The target is the chromosomal replication initiator protein DnaA domain-containing protein from Alphaproteobacteria.

Target sequence: MSTRSPQIPLDLVPKPDLGSGSFQYASSNAEARRALERSEWANNTLAIVGPKGCGKTHLGHIWSVENDAISLDGRDVFVPKKEWKYRALWIDNAAEADEFTLFTLINMAISGDLQALLLTDMMPPVSWNVQIPDLHSRLRNVQIARIEEPDDNLLTGILLKIFKDRGLKVSDSLISYLLTNTERSVGALRSLIVELDEAAAIEKINVTRSFASKYLQNKRG

Starting minibinder sequence: PSKAEQIAQLREEHEDTLEIFSDDHKNSLKQAAGDEDGTRRIHEFNVAFKAYADRVLLAAIAEVRAQ

Structure prediction before any mutation:
């Protein structure tokens, strides 16, 4: 993992650090963590569901590395592949996957032709509005683990880590301001900190509560 | 790889996809034994799966040819 210089702004569209050591453990994600630690899921299929930015993709990546799984984005899943047989698979944005292929993969998990099938999405599988009725019936039986909205402890920890990784010292008042005045999602906060760091570096000033407040008012949001 | 080699690869992958759908169809029929409505839907899905796989193949070939 590279160390960033505090004197050089980096264009860090947040590239997730998806290592297990960077994951923020909290009560909001304990159900999902416990489900992933178990070796057996009903019908070899598990869905992790939770709001945008809650850590489902991070957990999916951790699980995929630990299980040598094939990692897929549902938006890119069109047909089943021969090389997926007997493998563990993780499909992120699973509601976006082709319905014929998703139905086939669930059937393969049921029959043991997949080692495991992990699905991650914002909404529970029954809410994905699928058109194929037999897929709808399958989705009703998928085991679910939920990640709740991040609480203040989780978001504070994430803010402190992001600032520390960028070499920035920040006040408690800045942290409190960001938690109160911005979208409460991990992804949104990561992107905002990148924007604040870059803007402050251009003006050669520190990232303070006052700077952040002015920046957000000028951005209209 | 040449366009001809890429297309040959796509056709091989298509045959693999058809085999996967065929295996899924056979397994589903075993589990639906005695359920006439379930068997009819499984047969209808098999037809739809094959047509879908054909559409995906044709689209992928068109992309290679447009390179």
């Amino acid at each position: 993992m590279s160390t960033r210089s505090p004197q050089i702004p980096l264009d860090l569209v947040p590239k997730p650090d998806l290592g297990s050591g960077s994951f923020q453990y909290a009560s909001s994600n304990a159900e999902a963590r416990r489900a992933l630690e178990r070796s057996e899921w009903a019908n070899n299929t598990l869905a992790i569901v939770g709001p945008k930015g809650c850590g489902k993709t991070h957990l999916g990546h951790i699980w995929s590395v630990e299980n040598d799984a094939i990692s897929l984005d549902g938006r890119d899943v069109f047909v089943p592949k021969k090389e997926w047989k007997y493998r563990a698979l993780w499909i992120d944005n699973a509601a976006e996957a082709d319905e014929f292929t998703l139905f086939t993969l669930i059937n393969m998990a049921i029959s043991g032709d997949l080692q495991a099938l992990l699905l991650t999405d914002m909404m529970p599988p029954v809410s994905w509005n699928v058109q194929i009725p037999d897929l709808h019936s399958r989705l009703r039986n998928v085991q679910i683990a939920r990640i709740e909205e991040p609480d203040d402890n989780l978001l504070t920890g994430i803010l402190l880590k992001i600032f520390k990784d960028r070499g920035l010292k920040v006040s408690d008042s800045l942290i409190s301001y960001l938690l109160t005045n911005t979208e409460r999602s991990v992804g949104a906060l990561r992107s905002l900190i990148v924007e604040l760091d870059e803007a402050a570096a251009i003006e050669k000033i520190n990232v303070t509560r006052s700077f952040a407040s002015k920046y957000l008012q000028n951005k209209r949001g | 790889p040449s366009k001809a080699e890429q297309i040959a690869q796509l056709r091989e992958e298509h045959e693999d996809t058809l085999e996967i759908f065929s295996d899924d169809h056979k397994n589903s029929l075993k589990q639906a034994a005695g359920d006439e409505d379930g068997t009819r839907r499984i047969h209808e899905f098999n037809v739809a799966f094959k047509a879908y796989a054909d559409r995906v193949l044709l689209a992928a070939i068109a992309e290679v040819r447009a390179q």

Every structure and every effect on binding described here is computed rather than measured.

What does D16G+I20V, in the binder's first helix, do to the starting design?

Result: Predicted binding is much stronger, and this variant becomes the parent, the design on which further mutations are made. G16 gives up most of the aspartate's contact with target K82, while V20 keeps target P80 and trades K81 for K82. Binder E19 now packs against K82 and forms a salt bridge with it, though binder D24 loses its packing on target N107. The smaller side chains may make room for the lysine, but neither mutation can be credited alone.

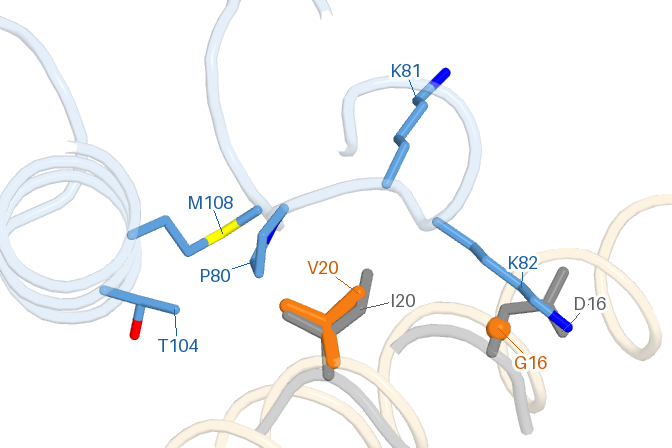
D16G+I20V near target P80, K81 and K82, with old side chains in gray, new ones in orange and target residues in blue. Only one of the repeated predictions is pictured each time, with dashes for its possible hydrogen bonds; the discussion ignores those that don't recur across predictions.

How does S28N, farther along the same helix, compare with the parent?

Result: The variant is predicted to bind much more weakly. Serine only grazes target N107, whereas asparagine hydrogen-bonds to it, but the binder shifts and its F49 loses contact with target F103. The new bond seems not to repay the disturbed fit.

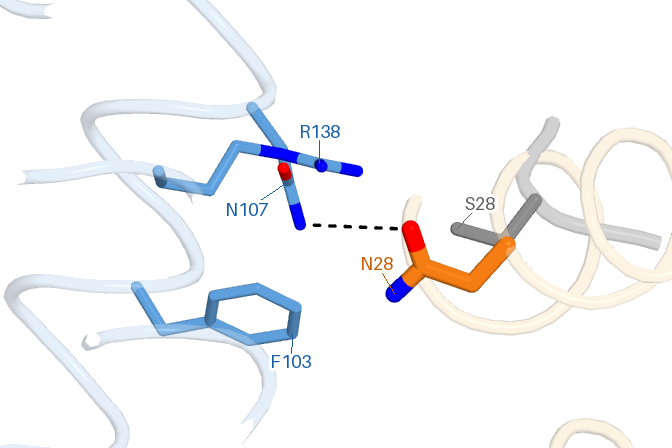
S28N with target F103, N107 and R138.

What happens with T17L+F21Y in the first helix?

Result: Predicted binding weakens sharply. In the parent, T17 rests on target V79 and P80 and hydrogen-bonds to the P80 backbone, while F21 lies against target P80 and T104. Leucine cannot make that bond, and tyrosine adds a hydroxyl to a packed ring. Either could be responsible, and the variant cannot be placed reliably on the target.

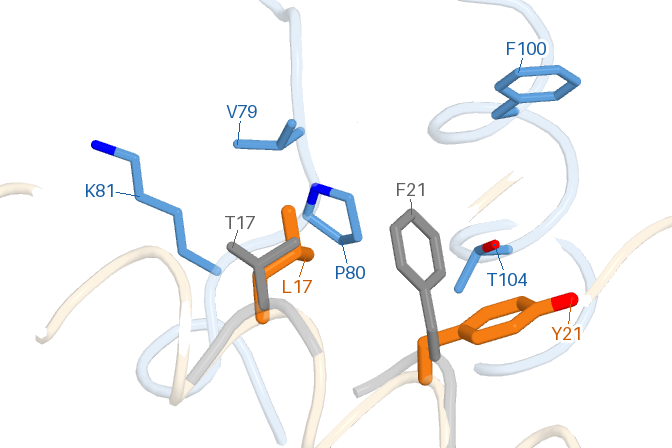
T17L+F21Y laid onto the parent's pose, near target V79, P80 and T104.

What is the effect of Y52F in the binder's second helix?

Result: Modelled binding is far weaker. The parent's tyrosine packs against target F78, V79, D98 and F100, and hydrogen-bonds to D98 and the F78 backbone. Phenylalanine lacks only the hydroxyl, yet no dependable pose emerges, suggesting that a ring here needs its polar tip.

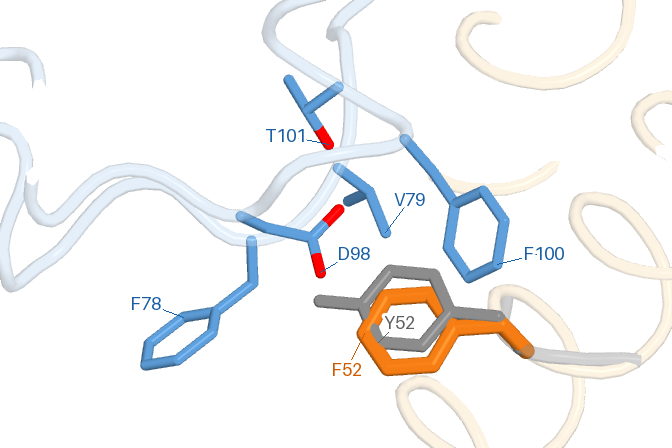
Y52F among target F78, V79, D98 and F100.

How does E19W+F45Y, with one mutation in each helix, fare?

Result: Much weaker binding is predicted, with no clear placement of the binder. Tryptophan cannot keep E19's salt bridge to target K82, and tyrosine adds a polar group where F45 meets target F103, I132 and D134. Their separate costs are unknown.

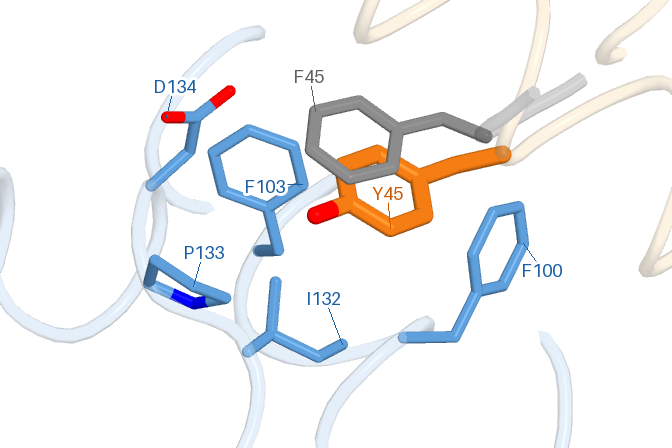
F45Y beside target F103, I132 and D134.

What comes of changing an aromatic residue in each helix with F21W+F49Y?

Result: Predicted binding is weaker. W21 keeps the contacts with target P80 and T104 and adds a hydrogen bond to T104, and binder V20 gains target M108. Y49 touches target F100 but no longer F103. The added contacts do not yield a net gain, and either mutation could be at fault.

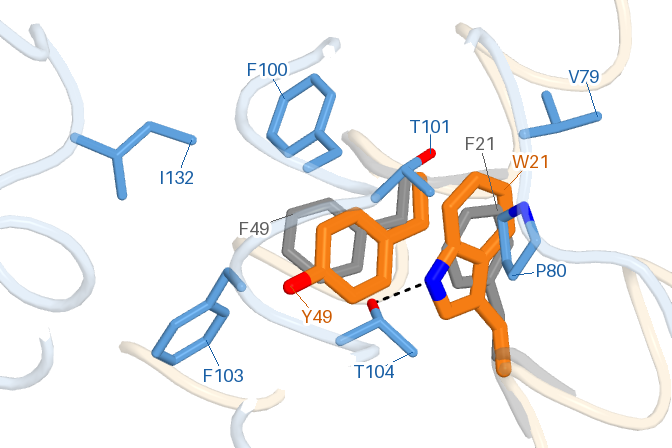
F21W+F49Y with target P80, F100, F103 and T104.

What if the first helix carries T17G?

Result: Binding is expected to be far weaker, and the pose becomes uncertain. Glycine has no side chain to replace threonine's packing on target V79 and P80 or its hydrogen bond to the P80 backbone. Its flexibility may also loosen the helix.

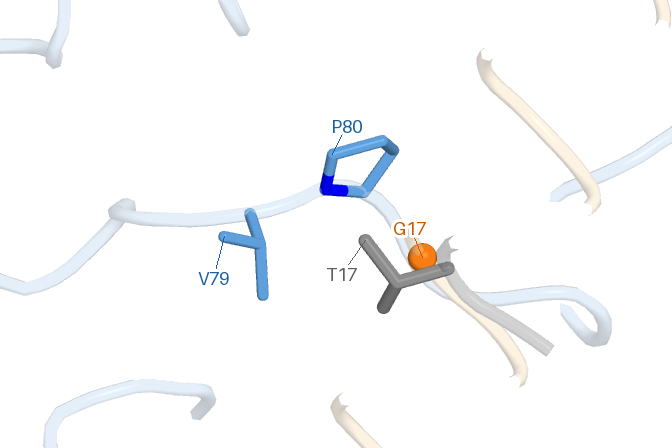
T17G next to target V79 and P80.

And what does T17R do at that position?

Result: Predicted binding again falls steeply, without a settled pose. Arginine can donate hydrogen bonds, but it is probably too long to reach the target's P80 backbone as threonine does. Together with the glycine and leucine variants, this points to a site suited to a short side chain that both packs and bonds.

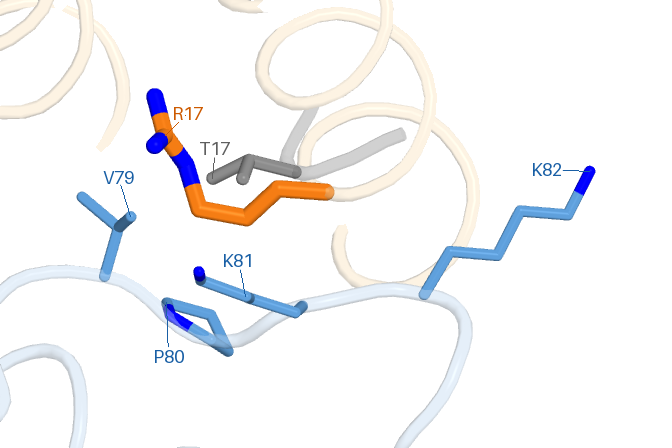
T17R laid onto the parent's pose, near target V79, P80, K81 and K82.

How does the neighbouring mutation G16N turn out?

Result: The variant has much weaker predicted binding and no reliable placement. The parent's glycine only brushes target K82. Asparagine is close in size to the original aspartate, so it may crowd the space where that lysine meets binder E19 and V20.

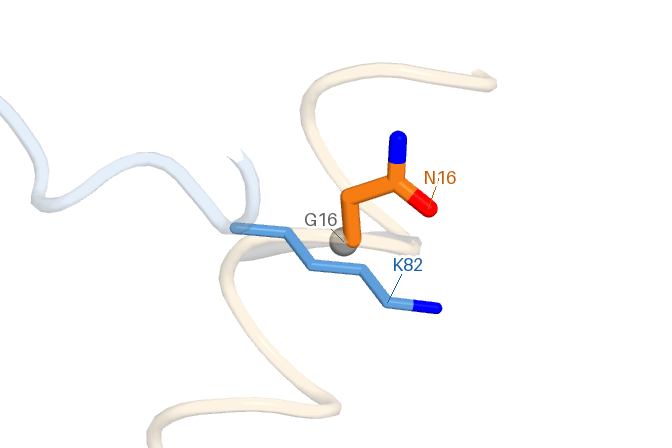
G16N laid onto the parent's pose, beside target K82.

What follows from F49L in the second helix?

Result: Computed binding is far weaker. Phenylalanine reaches target F100 and F103, while leucine keeps only F100. The binder also shifts, and its F45 comes away from target D134. Leucine remains hydrophobic, so its branched shape may be what fits poorly against these rings.

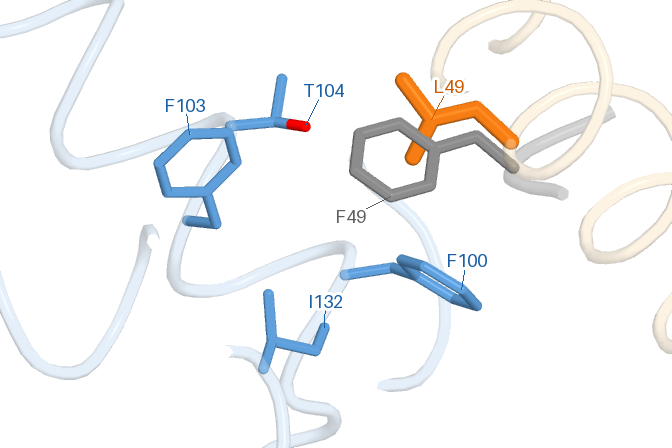
F49L with target F100, F103, T104 and I132.

What does Y52N do in the same helix?

Result: Predicted binding is about the same, and the parent is kept. Asparagine retains only the contact with target F100, losing both of tyrosine's hydrogen bonds. Elsewhere, binder V20 gains target M108, binder F45 trades target D134 for F100, and binder F49 trades target F103 for P80. This repacking may offset the loss, so those bonds are not indispensable in every arrangement.

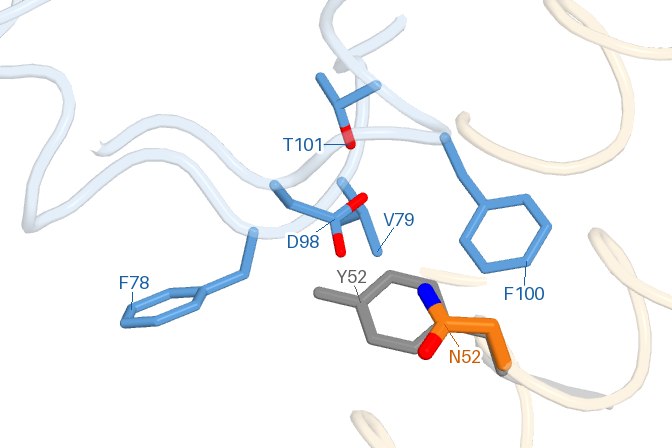
Y52N among target F78, V79, D98 and F100.

How does Y52M compare with the parent?

Result: Much weaker binding is expected, and the binder's position is unresolved. Methionine cannot reproduce tyrosine's hydrogen bonds to target D98 and the F78 backbone. Since phenylalanine also fares badly while asparagine is tolerated, a nonpolar group may be unwelcome beside the target's aspartate.

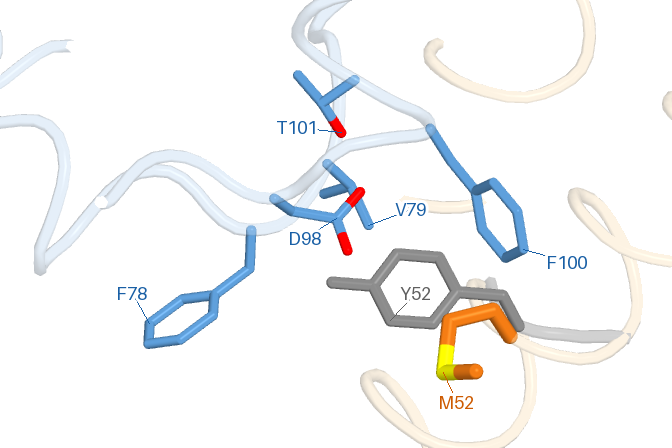
Y52M laid onto the parent's pose, near target F78, D98 and F100.

What is the outcome of V20E in the first helix?

Result: Predicted binding drops greatly, leaving no trustworthy pose. Valine sits against target P80 and K82. Glutamate could in principle pair with the lysine, but burying a charge against the proline probably costs more than such a pairing would return.

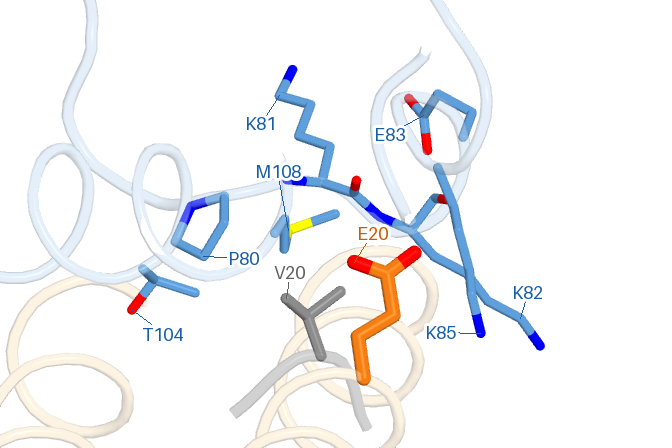
V20E laid onto the parent's pose, near target P80, K82, E83 and M108.

What happens when the second helix takes A48V?

Result: The variant is modelled as a far weaker binder, with its placement in doubt. Alanine's methyl group lies directly against target F100. Valine's two extra carbons may overfill this close contact, and its branching is also less favorable in a helix.

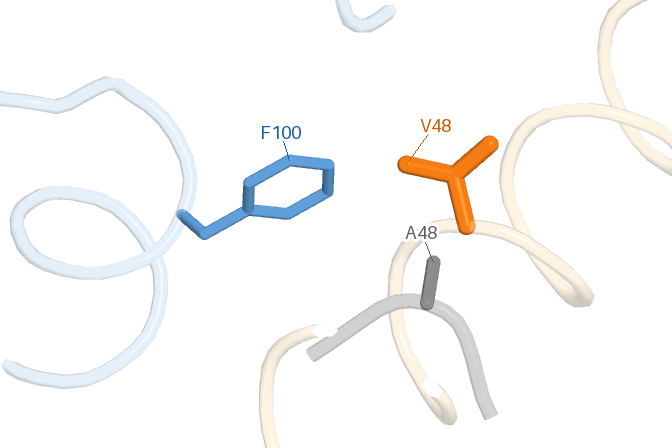
A48V beside target F100.

How does E19Q in the first helix affect the design?

Result: Predicted binding is essentially unchanged, so the parent keeps E19. Glutamate packs against target K82 and forms a salt bridge with it, whereas glutamine makes no lasting target contact. The bridge thus seems to add little, as is common for charge pairs exposed to water.

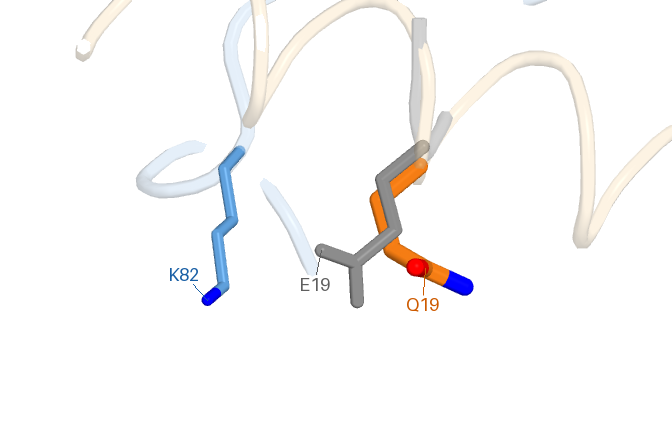
E19Q beside target K82.

What about Q31R, later in the first helix?

Result: Predicted binding is stronger, and this variant becomes the parent. Glutamine has no consistent target contact, while arginine lies near target R138, a like charge that would ordinarily repel it. Binder V20 gains target M108, and binder Y52 loses target V79. These contacts do not clearly explain the improvement.

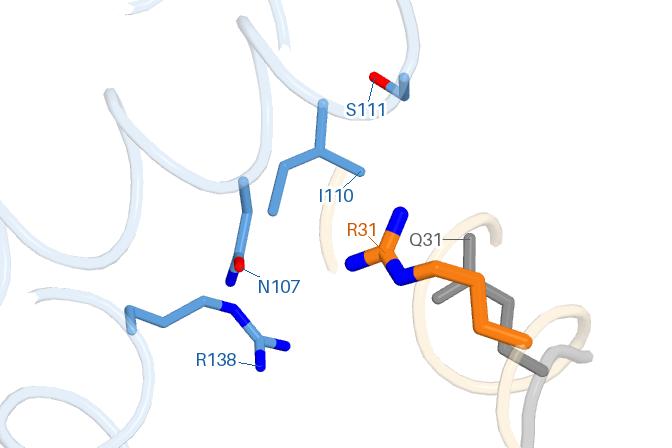
Q31R with target N107, I110, S111 and R138.

How does D24A+F49Y, spanning both helices, fare against this parent?

Result: Far weaker binding is predicted. D24 packs against target T104 and N107 and hydrogen-bonds to N107, while alanine merely skims T104. Y49 keeps target F100 but loses F103, and binder R31 picks up a hydrogen bond to N107. Removing the aspartate plausibly hurts, but F49Y also appears in an earlier unfavorable pair, so the blame cannot be assigned.

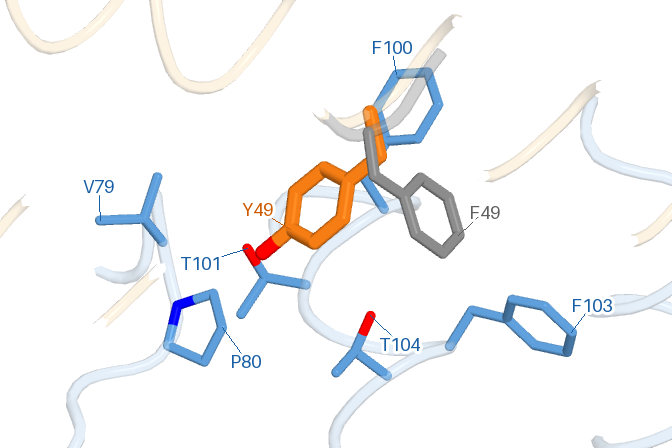
F49Y near target P80, F100, F103 and T104.

What does F49A do in the second helix?

Result: Predicted binding strengthens, and the mutation is kept. Alanine still touches target F100 but gives up F103. Leucine and tyrosine lose that same contact, so its loss cannot explain the differing outcomes. A small, helix-favoring residue may let the surfaces settle together, although the leucine variant has a different parent.

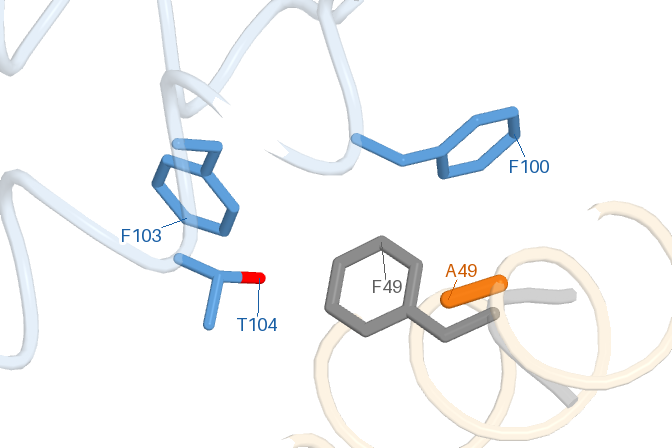
F49A with target F100, F103 and T104.

Which variant ranks best overall?

The design carrying D16G+I20V+Q31R+F49A does, with a confidently modelled interface and much stronger predicted binding than the start.

Final sequence: PSKAEQIAQLREEHEGTLEVFSDDHKNSLKRAAGDEDGTRRIHEFNVAAKAYADRVLLAAIAEVRAQ

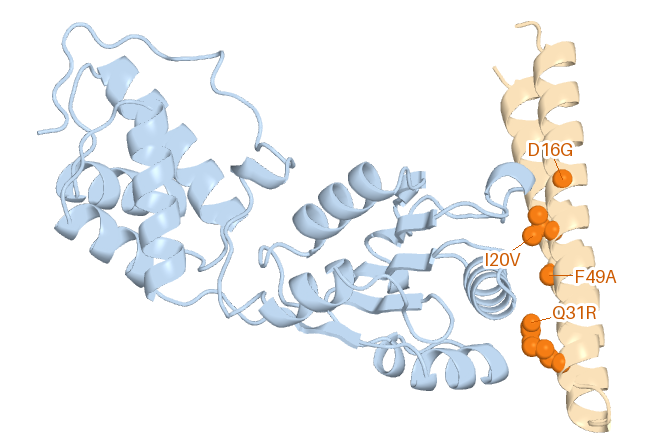
The whole final complex, with the target in pale blue, the binder in pale orange and the side chains that differ from the start as orange spheres.

What does this target want from a binder?

On the binder's first helix, the predictions favor small residues facing the target's V79 to K82 stretch: threonine at 17 to pack and bond to the P80 backbone, glycine at 16 and a compact, nonpolar valine at 20. Binder F21 covers target P80 and T104, and binder D24 bonds to target N107, though neither is mutated alone. Arginine is favored at 31 for unclear reasons, while the charge at 19 appears optional.

On the second helix, the predictions favor F45 against target F100 and F103, with alanines at 48 and 49 beside F100. Binder Y52 bonds to target D98 and the F78 backbone, and asparagine is a comparable alternative. The predictions argue against phenylalanine or methionine at 52, valine at 48, leucine at 49, glutamate at 20, asparagine at 16 or 28, and replacing T17. Close fit appears to matter more here than an extra hydrogen bond or a larger side chain.